Supplementary Note: Single-residue substitutions in a nanobody directed at a MmcQ/YjbR family protein

The surface covered by the binder is a patch formed mostly by two helices of the target, with one further contact in a loop. It mixes greasy side chains, including a large tryptophan, with a generous number of acidic ones. The target is a MmcQ/YjbR family DNA-binding protein from an Oscillospiraceae bacterium, and the sequence shown may be only one domain of it. The binder is a nanobody, a single antibody domain that grips mainly through its loops, called CDRs. All structures here are predicted, and every verdict on binding is computed from how the modelled interfaces score, not measured in an experiment.

Target sequence: MTREELEIMILDRYGVRADYPFEDDLETGVFRHTGTGKWFALAMNINAQKLGKCEKMQTSVVNLKCAPEIIESLVGKEPGIYRAYHMNKLHWLTAVLSECTSDILSWLLDISYDLTRGKKKGLSH

Starting nanobody sequence: QVQLVESGGGLVQAGGSLKVSCAASGRTISSDSVAWFRQAPGKEREFVSGIFPFNFTYYADSVKGRFTISRDNTKNTVSLQMDSLKPEDTAVYYCAALTLRSGSIRLPESFDYWGQGTQVTVSS

Predicted complex (target, then binder):
Amino acid sequence: MTREELEIMILDRYGVRADYPFEDDLETGVFRHTGTGKWFALAMNINAQKLGKCEKMQTSVVNLKCAPEIIESLVGKEPGIYRAYHMNKLHWLTAVLSECTSDILSWLLDISYDLTRGKKKGLSH
Amino acid sequence: QVQLVESGGGLVQAGGSLKVSCAASGRTISSDSVAWFRQAPGKEREFVSGIFPFNFTYYADSVKGRFTISRDNTKNTVSLQMDSLKPEDTAVYYCAALTLRSGSIRLPESFDYWGQGTQVTVSS
Repeated sequence: MTREELEIMILDRYGVRADYPFEDDLETGVFRHTGTGKWFALAMNINAQKLGKCEKMQTSVVNLKCAPEIIESLVGKEPGIYRAYHMNKLHWLTAVLSECTSDILSWLLDISYDLTRGKKKGLSH
Repeated sequence: QVQLVESGGGLVQAGGSLKVSCAASGRTISSDSVAWFRQAPGKEREFVSGIFPFNFTYYADSVKGRFTISRDNTKNTVSLQMDSLKPEDTAVYYCAALTLRSGSIRLPESFDYWGQGTQVTVSS
């Protein structure tokens, strides 16, 4: 998918638009929980060599929080999934948008959204 | 009501093979994370193997290369093929299902549903 399609998917699923907190990088968008401000996705354009690829080309990626066991099950086995660039490699992954299916990306987005959600103090029941 | 039922346990000689299966009822587990745990006498329950949505798999180091987890959505089952069995693999094997995406597959407390277990005994 494209960067724009990712942004539409996140808006449709969570009601969140990117913000751009980096003065020197206006293309890096952060998606946050509205209440806590915690990041659940980081969208960037990066040089593919940063992912260990041979080509020197720009690619659109998203960083997502994930359980270490899921990261280990994906990296080296699922196209487009890498250990995180710029984030903790034990708890984050980097997904290349052009190489991942929307089904896998939506699954990984839900994981990241849930893992970064603050605990709800419900008065249910 | 969700139920998980393990089957296929038994007695086998070291170097042998067994397949244990976990059948689910009351819920389709095709999009769940499902794991196998085991507990030997006097030991804590330990993680063995897990399967995620889209059939991604994860194994404890002690069983990697010897055990294979798989899912059959037409039978609503998850199976663990255990090859090259060792006496230290002797335990009660439990399957568990996790519906929450944020839980750790290695931690027993993350799981919503548990089976009653099946005994696997590996003789030397």

Residues are numbered sequentially along each chain, not by an antibody scheme. On the target, the first helical stretch supplies Glu69, Ile70, Glu72, Ser73 and Leu74, and the second supplies Asp103, Ile104, Trp107, Asp110, Ile111, Asp114 and Leu115; Glu78 lies in a loop. In the starting model, CDR2 of the nanobody brings Phe52, Pro53, Phe54 and Phe56 to the greasy region around target Trp107, while Tyr58 rests against Glu69 and Glu72. Framework residue Lys64 forms a salt bridge with target Glu72. From CDR3, Arg101 pairs with target Asp110 and Asp114, Ser102 meets Asp114 and Leu115, Ser104 hydrogen-bonds to Glu69, Ile105 lies against Glu69, and Arg106 forms a salt bridge with Glu69. Each design below carries one substitution in the best design so far.

1. The first design carries Phe52 to Gln in CDR2. The original phenylalanine lies against target Glu69, Ile70, Ser73 and Trp107, so a large aromatic side chain gives way to a polar, uncharged one. The substitution is predicted to be strongly harmful, and the starting nanobody remains the best design so far. The model finds no placement it can trust, so no contacts can be read for Gln52. A likely reason is the loss of a greasy aromatic surface beside Ile70 and Trp107, which glutamine's polar amide replaces poorly.

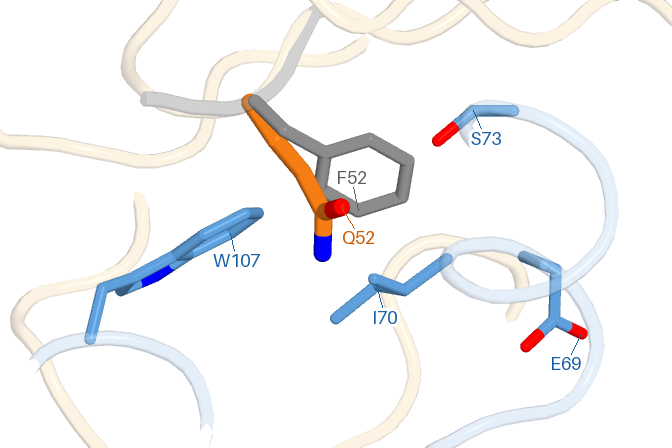
Close-up of Phe52 to Gln laid onto the earlier design's pose, with the old side chain in gray, the new one in orange and target residues Glu69, Ile70, Ser73 and Trp107 in blue. In every panel, a dashed line is a polar contact in that particular model; the description keeps to bonds found in a majority of the models.

2. The next design changes Phe56 to Arg, also in CDR2. Phe56 touches target Leu74, Glu78 and Trp107, a setting with two greasy neighbors and one acidic one that might welcome a positive charge. In the prediction, this change too is strongly harmful, and it is not kept. Again the model offers no reliable pose, so whether Arg56 ever reaches Glu78 is unknown. The probable cost is exchanging an aromatic ring for a charged chain next to Leu74 and Trp107.

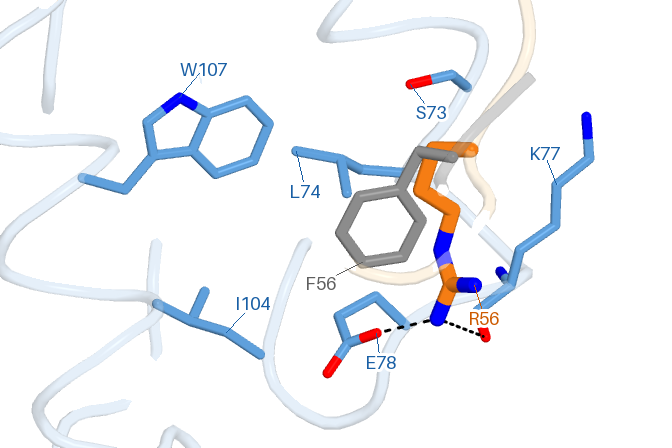
Close-up of Phe56 to Arg, with target residues Ser73, Leu74, Lys77, Glu78, Ile104 and Trp107.

3. Here Ser102 in CDR3 becomes Asp. The serine sits against target Asp114 and Leu115, so the substitution places a negative charge near a residue that is already negative. It is predicted to be helpful, and it is carried forward in the new best design so far. Asp102 keeps the same two neighbors, while the hydrogen bond between binder Ser104 and target Glu69 disappears from the model. Simple charge reasoning would have pointed the other way, and the listed contacts do not explain the gain.

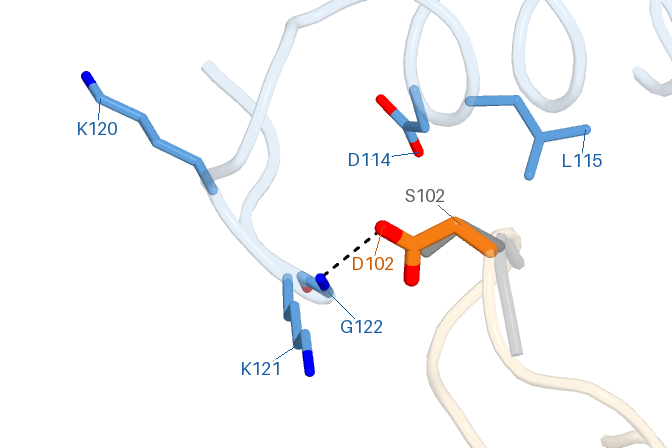
Close-up of Ser102 to Asp, with target residues Asp114, Leu115, Lys120, Lys121 and Gly122.

4. With Asp102 in place, Phe56 to Tyr is a gentler change at a position already seen: the ring stays and a hydroxyl group is added. The phenylalanine still touches target Leu74, Glu78 and Trp107. The substitution is predicted to be harmful, so Phe56 stays. Tyr56 gains a hydrogen bond to Glu78 and a contact with Ser73, but its contact with Trp107 is no longer seen. The new polar interaction apparently does not repay the cost of putting a polar group in this largely greasy spot.

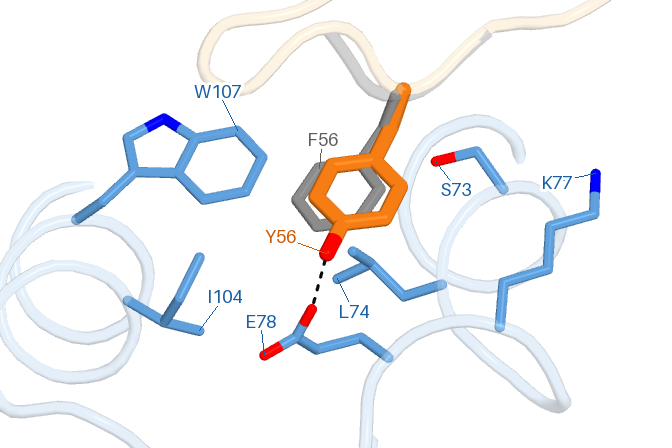
Close-up of Phe56 to Tyr, with target residues Ser73, Leu74, Lys77, Glu78, Ile104 and Trp107.

5. Ser104 to Pro alters the middle of CDR3. In the best design so far, Ser104 makes only slight contact with target Glu69, so little direct interaction is at stake. Even so, the prediction is strongly harmful, and the serine is retained. No dependable pose emerges, and the small contact being lost seems insufficient to account for the result. Proline restricts the backbone, so it may disturb the loop shape that positions its neighbors.

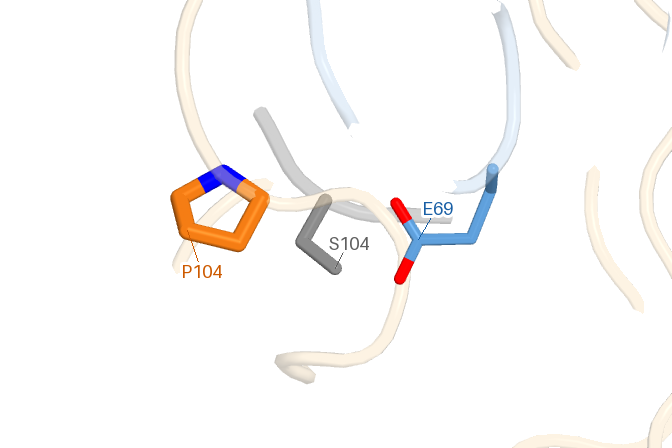
Close-up of Ser104 to Pro, with target residue Glu69.

6. Arg106 to Tyr removes a positive charge near the end of CDR3. The arginine lies along target Glu69 and forms a salt bridge with it; tyrosine offers an aromatic ring and a hydroxyl group instead. This exchange is predicted to be strongly harmful, and Arg106 stays. The model gives no confident arrangement for Tyr106. The simplest inference is that an uncharged side chain cannot replace the charge pairing with Glu69.

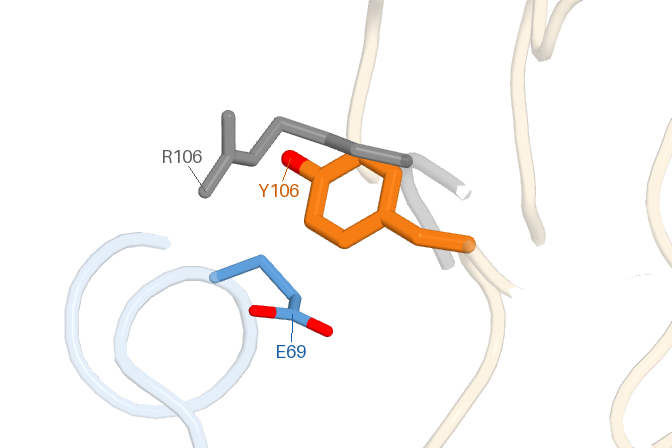
Close-up of Arg106 to Tyr, with target residue Glu69.

7. Phe54 to His returns to CDR2. The phenylalanine rests against target Asp103, Ile104 and Trp107, and histidine keeps a ring but makes it smaller and more polar. The outcome is predicted to be harmful, though less severely than in the previous design, and the best design so far is unchanged. His54 touches the same three target residues, so the contact list alone cannot explain the decline. The more polar ring may simply be less at home beside Ile104 and Trp107.

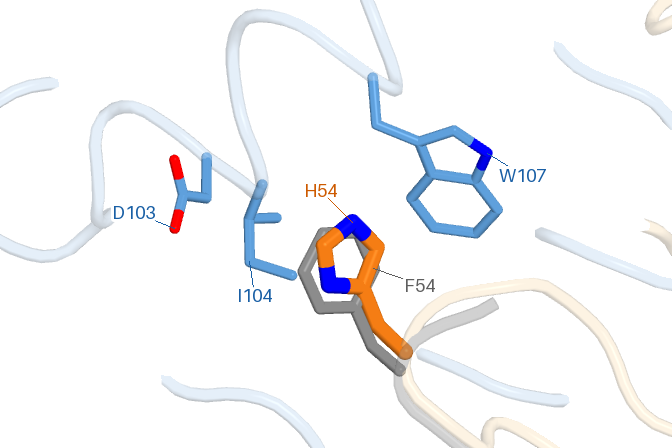
Close-up of Phe54 to His, with target residues Asp103, Ile104 and Trp107.

8. Arg101 to His tests the charge at the start of the CDR3 contact region. Arg101 lies against target Asp110 and Ile111 and forms a salt bridge with Asp114. The substitution is predicted to be harmful and is set aside. His101 still touches Asp110, Ile111 and Asp114, but without a salt bridge. Elsewhere, binder Ser104 regains its hydrogen bond to target Glu69, while Asp102 loses contact with Leu115. Weaker charge pairing with the acidic helix is a reasonable explanation, since histidine is often neutral where arginine is positive.

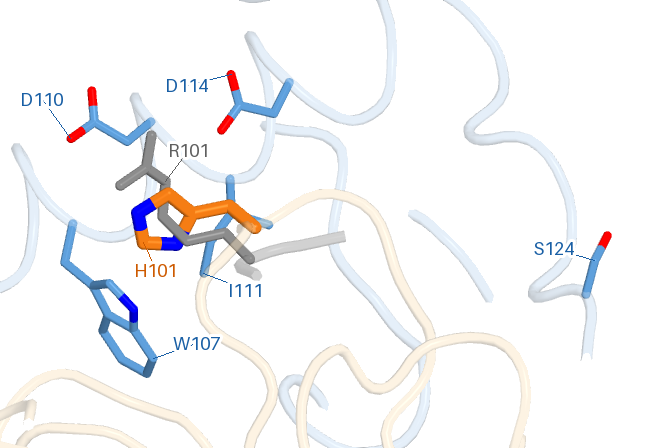
Close-up of Arg101 to His, with target residues Trp107, Asp110, Ile111, Asp114 and Ser124.

9. Leu100 to His affects the CDR3 residue just before Arg101. Leu100 has no steady contact with the target, so the change swaps a greasy side chain for a polar one outside the direct interface. It is predicted to be helpful and joins Asp102 in the new best design so far. His100 makes no steady target contact either, so the contacts offer no explanation for the benefit.

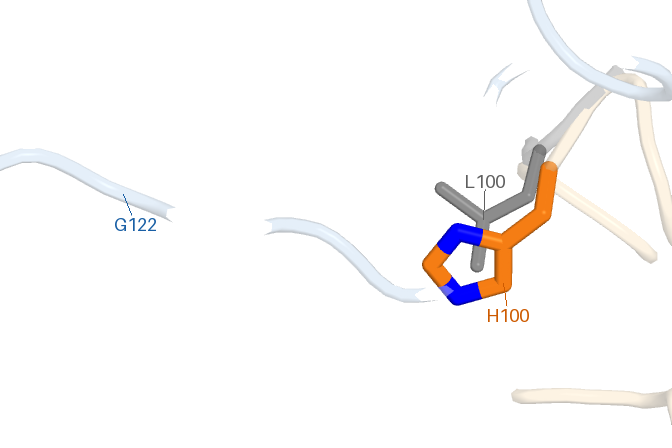
Close-up of Leu100 to His, with target residue Gly122.

10. Ile105 to His places a polar ring where a branched, greasy side chain lies against target Glu69. The prediction is strongly harmful, and Ile105 is kept. His105 only grazes Ala67, Glu69 and Ile70. Around it, binder Tyr58 loses contact with Glu72, Asp102 loses contact with Asp114, and the salt bridge between Arg106 and Glu69 vanishes. The polar ring seems a poor substitute for isoleucine, with the damage spreading to neighboring residues.

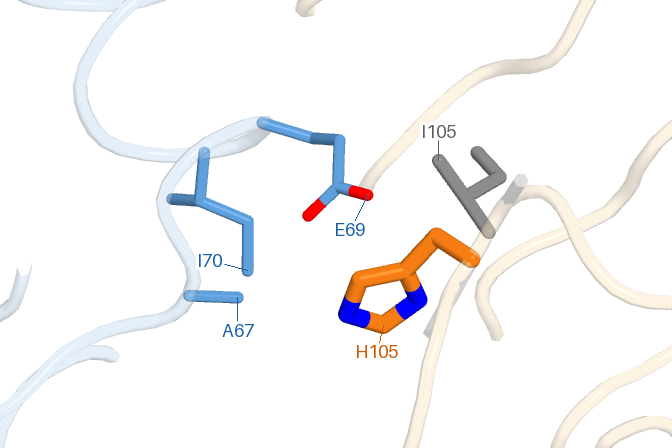
Close-up of Ile105 to His, with target residues Ala67, Glu69 and Ile70.

11. Asp102 to Thr revisits the position changed earlier from serine. Asp102 touches target Asp114 and Leu115; threonine removes the negative charge but keeps a small polar side chain. The substitution is predicted to be harmless, with essentially no change, and Asp102 remains in the best design so far. Thr102 meets the same two residues. The near tie suggests that a negative charge is not essential here.

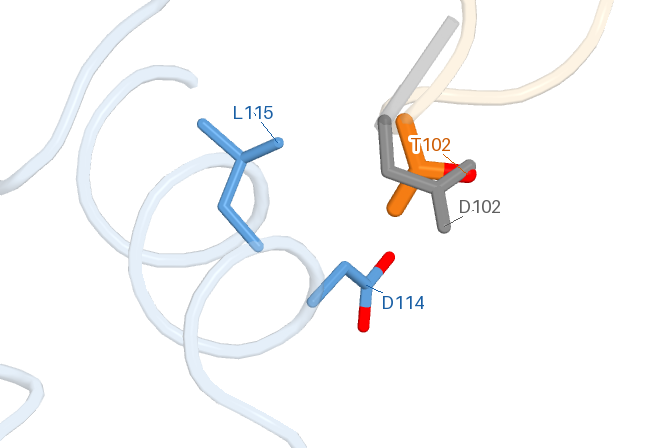
Close-up of Asp102 to Thr, with target residues Asp114 and Leu115.

12. Ile105 to Tyr offers a larger aromatic side chain at the position that contacts target Glu69. It is predicted to be harmful, and isoleucine remains. Tyr105 reaches more of the target, touching Ala67, Glu69 and Ile70, and binder Arg106 gains a salt bridge with Glu72. In exchange, Tyr58 loses contact with Glu72 and Asp102 loses contact with Leu115. The bulkier ring probably shifts its surroundings at a cost that the added contacts do not cover.

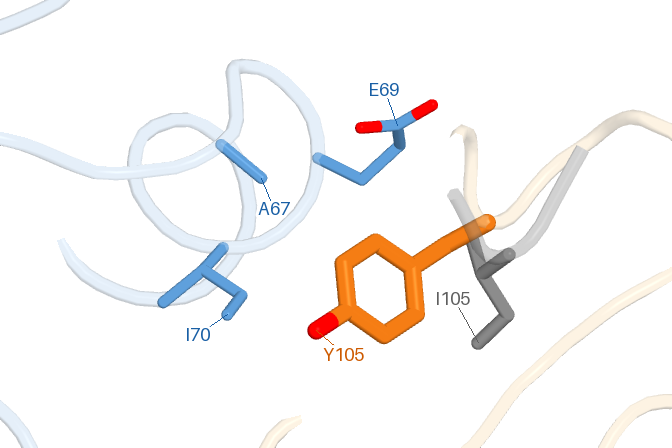
Close-up of Ile105 to Tyr, with target residues Ala67, Glu69 and Ile70.

13. Ile105 to Phe keeps the aromatic bulk but omits the hydroxyl group. The isoleucine being replaced still lies against target Glu69. This version is predicted to be strongly harmful, and it is not adopted. Phe105 also touches Ala67, Glu69 and Ile70, while Tyr58 loses Glu72 and Asp102 loses Asp114. As with tyrosine, a wider local footprint accompanies losses nearby, which suggests that a bulky ring fits this place badly.

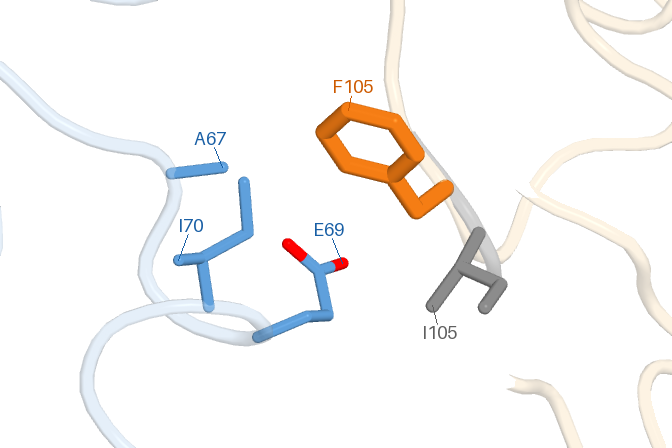
Close-up of Ile105 to Phe, with target residues Ala67, Glu69 and Ile70.

14. Tyr58 to His shortens an aromatic side chain in CDR2 that touches target Glu69 and Glu72. The prediction is harmful, so Tyr58 stays. His58 retains Glu69 but not Glu72, and the salt bridge between binder Arg106 and target Glu69 is also lost. The smaller ring probably covers less of this acidic edge.

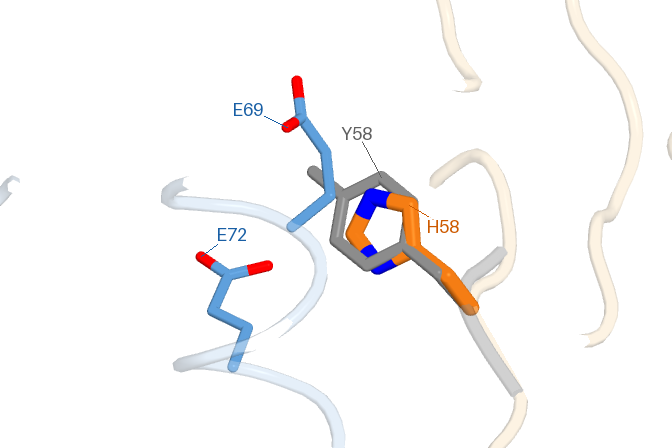
Close-up of Tyr58 to His, with target residues Glu69 and Glu72.

15. Phe56 to Tyr is tried again, now with both Asp102 and His100 present. Phe56 has the same neighbors as before: target Leu74, Glu78 and Trp107. Once more the substitution is predicted to be harmful, and phenylalanine is retained. This time Tyr56 keeps all three contacts, adds Ser73 and forms a hydrogen bond to Glu78. Loss of Trp107 therefore cannot be the whole explanation in both backgrounds; the cost of the added polar group remains a plausible one.

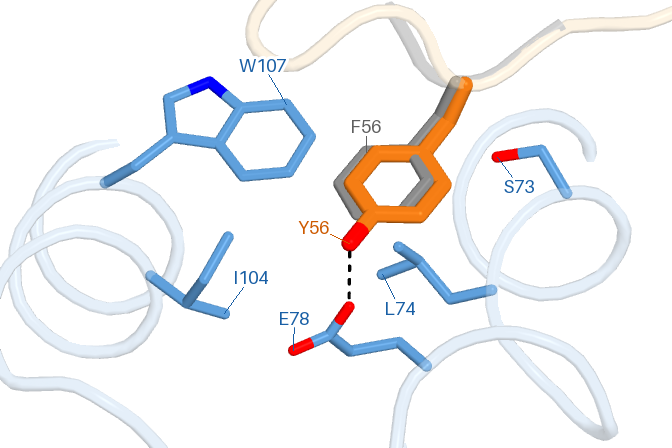
Close-up of Phe56 to Tyr in the later background, with target residues Ser73, Leu74, Glu78, Ile104 and Trp107.

16. Phe54 to Ile keeps a greasy side chain but removes the aromatic ring that rests against target Asp103, Ile104 and Trp107. It is predicted to be strongly harmful, leaving the best design so far unchanged. No trustworthy pose is available for Ile54. Together with the histidine result, this suggests that position 54 benefits from a ring that is both large and greasy.

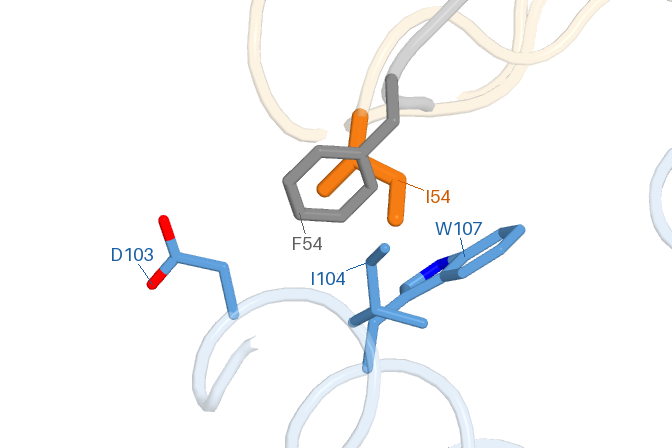
Close-up of Phe54 to Ile, with target residues Asp103, Ile104 and Trp107.

The overall best design is therefore the starting nanobody with Ser102 to Asp and Leu100 to His. It is predicted to be a large improvement over the start, although confidence in its modelled interface is only moderate.

Final nanobody sequence: QVQLVESGGGLVQAGGSLKVSCAASGRTISSDSVAWFRQAPGKEREFVSGIFPFNFTYYADSVKGRFTISRDNTKNTVSLQMDSLKPEDTAVYYCAALTHRDGSIRLPESFDYWGQGTQVTVSS

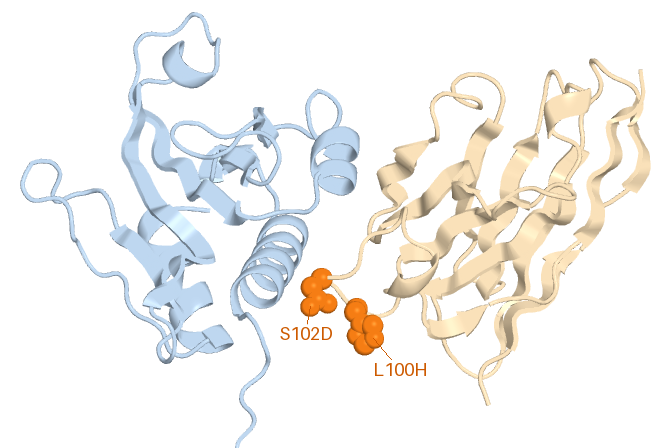
The whole final complex, with the target in pale blue, the binder in pale orange and the side chains that differ from the start as orange spheres.

What this target wants from a binder, as far as the predictions show, is an aromatic, greasy CDR2 set against Trp107 and its neighbors, flanked by positive charge facing the acidic residues. They favor phenylalanine at binder positions 52, 54 and 56: polar or charged replacements all fare worse, as does isoleucine at 54, and even the added hydroxyl group of tyrosine is unwelcome at 56. Tyrosine is preferred to histidine at 58. Arginine is favored at 101, near target Asp110 and Asp114, and at 106, near Glu69. Lys64 and Pro53 also make contacts, but neither is tested. At 105, isoleucine is favored over the three ring-bearing side chains tried, even when those touch more of the target. Proline at 104 is best avoided. Position 102 accepts aspartate or threonine about equally, with aspartate predicted to be better than serine, while histidine is favored over leucine at 100; the reasons for both gains remain open. More broadly, an extra contact or hydrogen bond is not a reliable sign of a better design if it puts the wrong side chain in place or disturbs its neighbors.